Interviewer: The target is a HEPN domain-containing protein from Peptoniphilaceae, possibly one domain of it: NKKNNTTLREKLEVVLERFPDELKVVFSEMDPNWKEDTNFIFNFSRRLKDTRNFYTHGANNRINKKRFKTTDEFLSASLVLDFVIYYFVLRSLYGENRNKRIYQYPFLKSKLRK

The starting minibinder is: SRRRRRQRRRIEQQAINILERVEEQERKFRRRARRGGSDGDLEFEFAALFPVRIDAVADLVFLEEA

Predicted complex (target, then binder):
Amino acid sequence: NKKNNTTLREKLEVVLERFPDELKVVFSEMDPNWKEDTNFIFNFSRRLKDTRNFYTHGANNRINKKRFKTTDEFLSASLVLDFVIYYFVLRSLYGENRNKRIYQYPFLKSKLRK
Amino acid sequence: SRRRRRQRRRIEQQAINILERVEEQERKFRRRARRGGSDGDLEFEFAALFPVRIDAVADLVFLEEA
């Protein structure tokens, strides 16, 4: 039975890897050393999966050990996720090429222009 | 194809709805942070929307290039 053979973590990895390299600077919001972590996308995807499971399947700390725990972690992860969503929505709506309108998202624009 | 185009539009609309909710929550967060309020209540509000964000990102895998 091959139904549901792609896990949540695997889907998240694919999306984050497909995210344009030129925009991956947003990962610095989670970890300023993200480029030096060769497993950053895998680890981030695992933390996202653990967090999702923690808040949807009962708060079992023994299973979802890598979940985000602090307000700063939630805010940083939210910024990254929202930026990723914004990019792919704009690409889908306005074409497959690089879309300059992603820099018109106000709070992301202020964070990216540092 | 018509079916794939319909699925794409559904994913897009769900993502847009999520971004609108996020912008509202960020406005609330900035207002509370300026007042020096507790972060505990804000963490709960972000936690409640976090699974929805994660599922929306995972669904973007289906927005493959044409």

Where do they meet?

Designer: Two binder helices lie against a largely helical target surface, with nonpolar residues such as L12, L48, F74, L81 and I85 bordered by charged R18, R52 and D82. All structures and binding effects here are computed and await experimental testing.

Interviewer: What does the binder mutation E43Q do?

Designer: E43, in helix 2, rests against target F74. Predicted binding is essentially unchanged. Glutamine keeps that contact and hydrogen-bonds to the target's K69 backbone, so the charge seems dispensable.

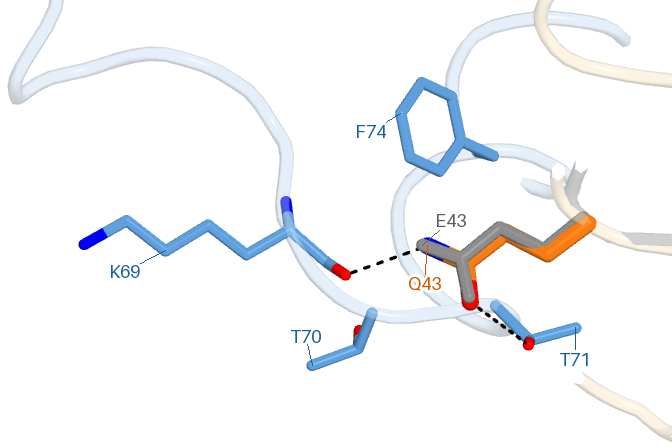
E43Q near target K69, T71 and F74, with the old side chain gray, the new one orange and target residues blue. These views use one predicted model apiece and draw its polar contacts as dashes; the description keeps to bonds found in a majority of the models.

Interviewer: And I16K+E26Q+I54F+L63W?

Designer: I16 touches target V89, and I54 nestles among L8, L12, L48 and R52; E26 and L63 only graze the target. Predicted binding is much weaker, with no reliable placement. A charge beside valine or a crowded phenylalanine could be responsible.

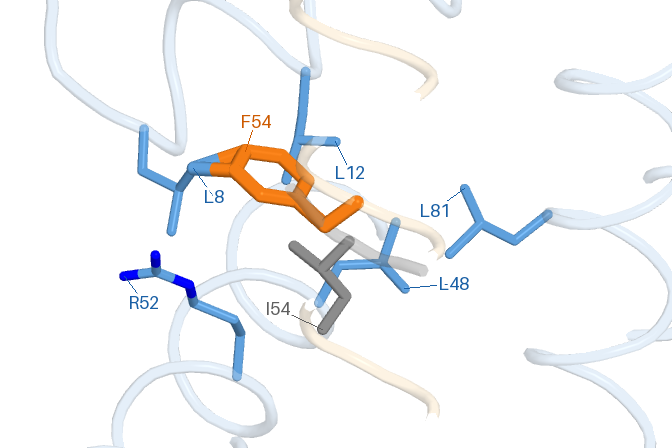
I54F amid target L8, L12, L48, R52 and L81.

Interviewer: What about E12K+V22H, in helix 1?

Designer: E12 hydrogen-bonds to target S92 and touches L93, while V22 meets D82. The pair is predicted to be tolerated, without gain. Lysine retains the S92 bond, and histidine forms one with D82.

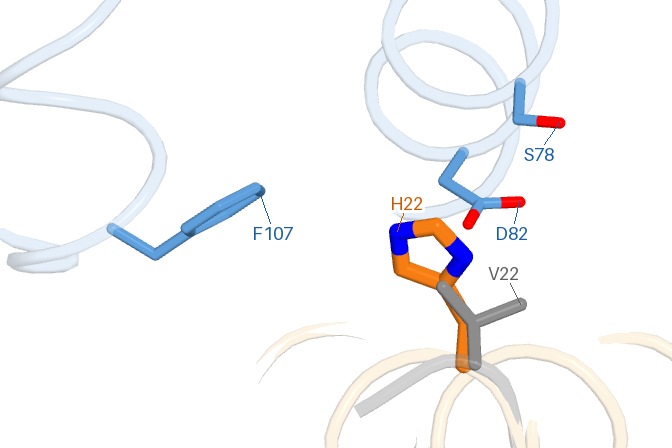
V22H beside target S78, D82 and F107.

Interviewer: Does reversing a charge with E23K matter?

Designer: E23 leans on target Y105. Predicted binding stays about level. Lysine finds no lasting partner, suggesting that contact contributes little.

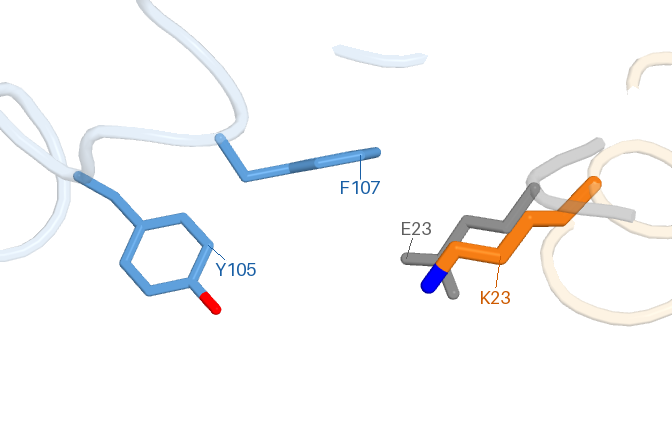
E23K near target Y105 and F107.

Interviewer: How does A15R fare?

Designer: A15 brushes target I85 and V89. The variant is predicted to bind worse and has no dependable pose. A long, charged side chain probably fits poorly against those nonpolar neighbors.

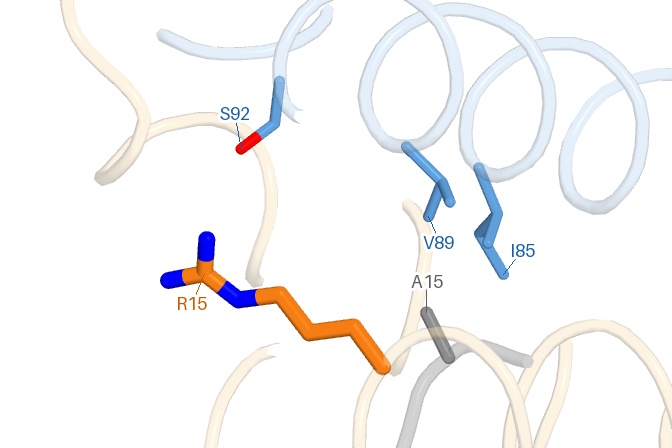
A15R laid onto the earlier design's pose, near target I85, V89 and S92.

Interviewer: And V57F+V61N, in helix 2?

Designer: V57 contacts target L12, V15, L81 and I85; V61 contacts K11 and V14. The computed effect is neutral. Phenylalanine additionally reaches target L16 and V84, and asparagine bonds to K11's backbone, but the starting design remains the current lead.

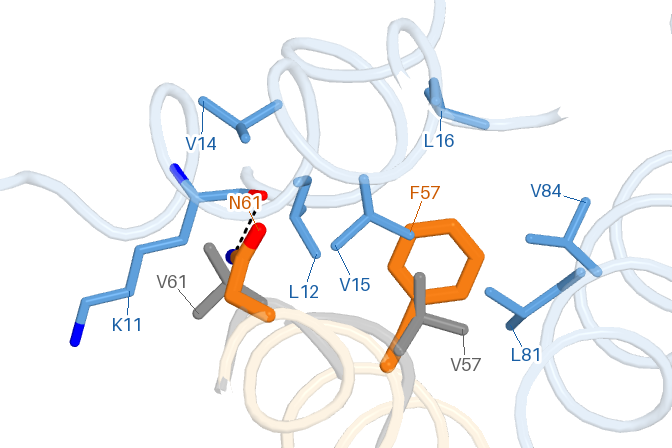
V57F+V61N with target K11, L12, V15, L81 and V84.

Interviewer: What happens with E23R+D39S+I54L+E64K?

Designer: E23 and I54 have the contacts already described, while D39 and E64 skim target T71 and R18. The set is computed to be unfavorable, leaving the pose uncertain. Leucine's different branching may matter, but so may removing three negative charges.

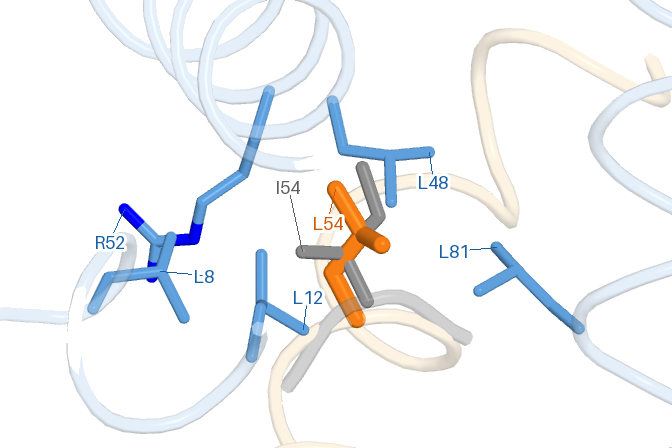
I54L among target L8, L12, L48, R52 and L81.

Interviewer: What about G40Y?

Designer: G40, in helix 2, has no consistent target contact. The mutation is predicted to be advantageous, and this becomes the current lead. Tyrosine has no steady partner either, though helix 1 contacts rearrange around target V89 and L93. Replacing flexible glycine may steady the helix.

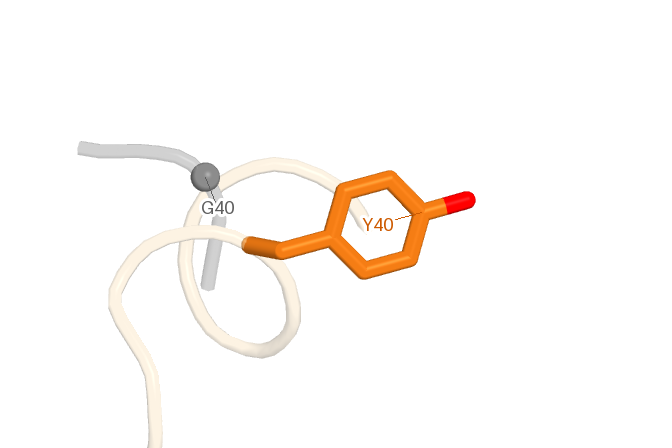
G40Y, with no target residue close enough to draw.

Interviewer: On that background, what does E43H+A47N+V57A+A58I do?

Designer: E43 now hydrogen-bonds to target T71, A47 touches Y55 and F74, V57 sits in its nonpolar patch, and A58 meets K11. Predicted binding is stronger, so all four carry forward. Histidine keeps the T71 bond, asparagine adds one to Y55, and isoleucine reaches target L12 as alanine withdraws from it. Positions 57 and 58 may be trading bulk, though no mutation can be credited alone.

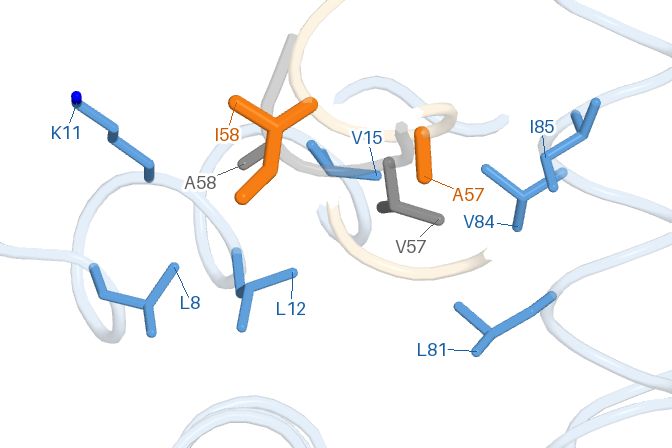
V57A+A58I beside target K11, L12, V15, L81 and I85.

Interviewer: How about R8K+F50L?

Designer: R8 lies at the fringe, near target S92. F50 is surrounded by target L48, T51, F68, F74, A77 and L81. The pair is predicted to destabilize the complex greatly. Lysine bonds to S92, while leucine retains only T51. That lost packing may be the cost, though either mutation could bring it about.

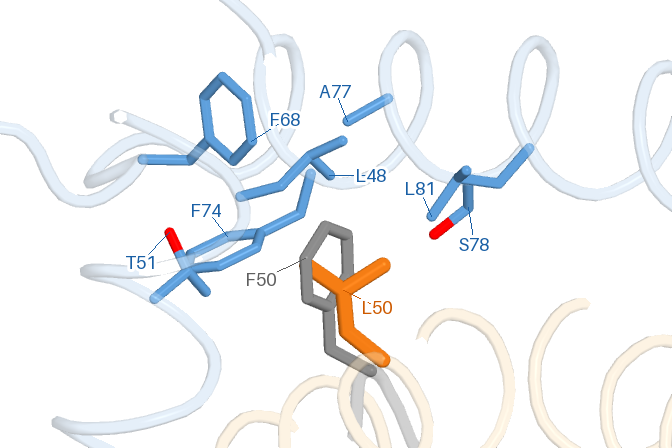
F50L among target L48, T51, F68, F74, A77 and L81.

Interviewer: And adding a hydroxyl with F46Y?

Designer: F46 lies against target F74 and L75. This is predicted to bind worse. Tyrosine loses L75, perhaps because its polar tip suits that greasy surface poorly.

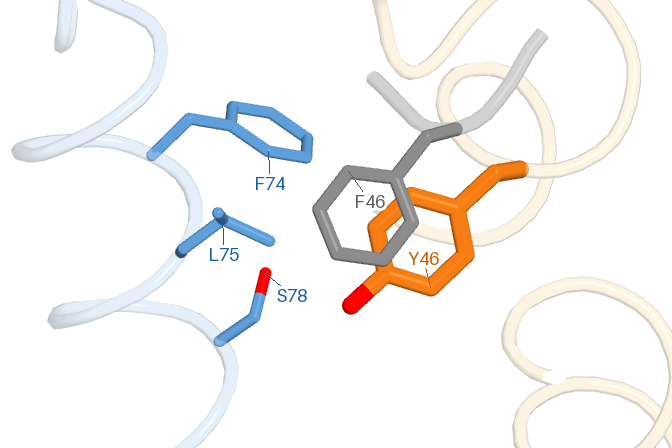
F46Y next to target F74, L75 and S78.

Interviewer: What comes of R30G+I58F?

Designer: R30 scarcely reaches target K114, and I58 contacts K11 and L12. The combination is computed to be highly unfavorable. The binder shifts, phenylalanine exchanges target L12 for V14 and V15, and N47 loses its bond to target Y55. The ring may be too bulky, or glycine may loosen helix 1.

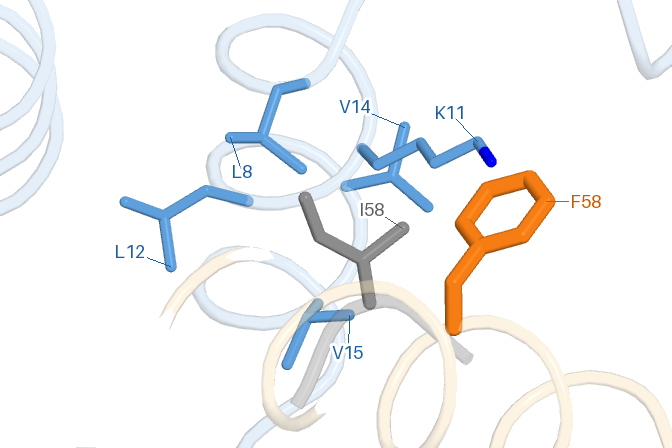
I58F near target K11, L12, V14 and V15.

Interviewer: And E26N+E64P?

Designer: E26 sits near the like-charged target D82, and E64 hydrogen-bonds to S92. Predicted binding is far weaker. Neither replacement holds a contact, and binder E65 loses its salt bridge to target R18. Proline plausibly distorts the end of helix 2, outweighing any relief from repulsion.

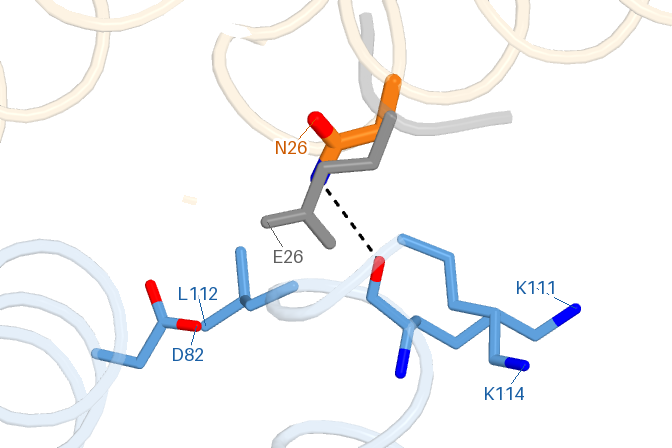
E26N with target D82, K111, L112 and K114.

Interviewer: What about I11V+F50L?

Designer: I11 just grazes target S92, and F50 occupies the pocket described earlier. This variant is predicted to bind better and becomes the current lead. Valine remains peripheral, while leucine here holds target F68, F74, A77 and L81. So leucine can serve in this pocket; the contacts don't explain why it settles so differently with R8K.

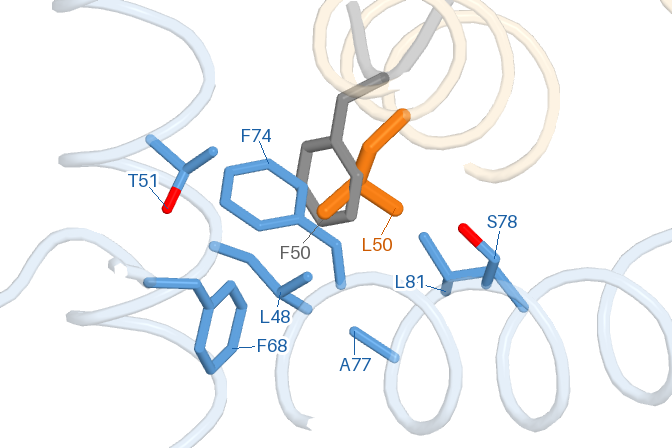
F50L with target F68, F74, A77, S78 and L81.

Interviewer: How does E12D+A57E+F62I+E65I turn out?

Designer: E12 touches target L93, A57 skims V15, V84 and I85, F62 covers K11 and V14, and E65 pairs with R18. The set is predicted to be severely damaging. The pose moves, both acids make little contact, and although both isoleucines reach target V15, the R18 salt bridge is gone. That loss, or a charge facing the nonpolar patch at 57, could explain it.

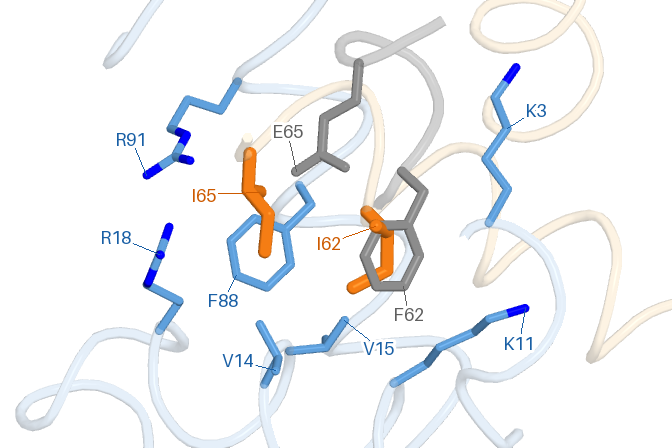
F62I+E65I near target K11, V14, V15, R18 and F88.

Interviewer: And I54M?

Designer: I54 fits among target L12, L48, R52 and L81. Predicted binding is much weaker. Methionine gains target L8 but loses L81, and binder F44 and P51 lose contact with target Y55. Since the phenylalanine and leucine variants also suffer, isoleucine's particular shape probably matters, though only methionine appears alone.

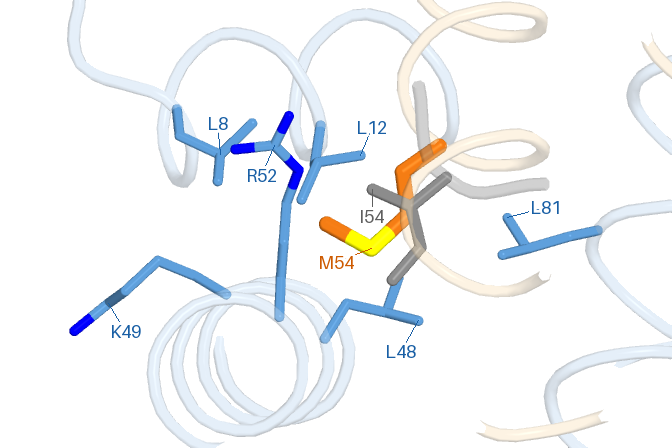
I54M amid target L8, L12, L48, R52 and L81.

Interviewer: Which design is best overall?

Designer: The one carrying I11V+G40Y+E43H+A47N+F50L+V57A+A58I. It is predicted to bind far better than the start, with a confidently modelled interface: SRRRRRQRRRVEQQAINILERVEEQERKFRRRARRGGSDYDLHFEFNALLPVRIDAAIDLVFLEEA

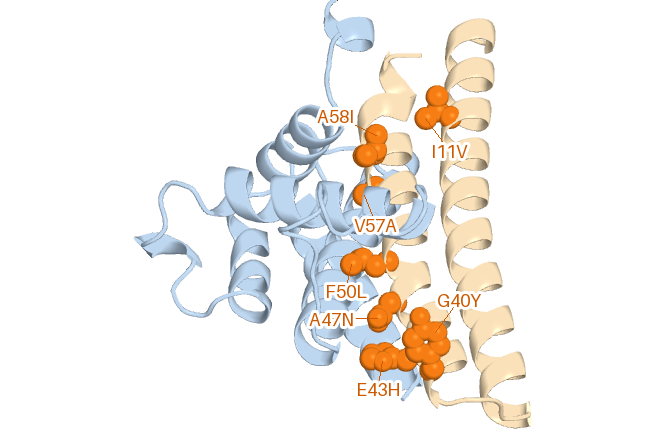
The final complex, with the target pale blue, the binder pale orange and mutated side chains as orange spheres.

Interviewer: What does this target want from a binder?

Designer: The predictions favor a nonpolar face on helix 2: F46 on target L75, leucine or phenylalanine at 50 by F74 and L81, I54 between L12 and L48, and I58 on K11 and L12. L60, V61 and F62 extend that face, and helix 1 adds I16 and L19 against target L93 and V89.

Around it, the favored design has hydrogen bonds from H43 and N47 to target T71 and Y55, and salt bridges from R53, D55 and E65 to target D82, R52 and R18. Tyrosine is preferred to glycine at 40.

The predictions argue against methionine at 54, tyrosine at 46 and arginine at 15. Less certainly, because they come with other mutations, they also discourage a charge at 57, a ring at 58, and glycine or proline within the helices.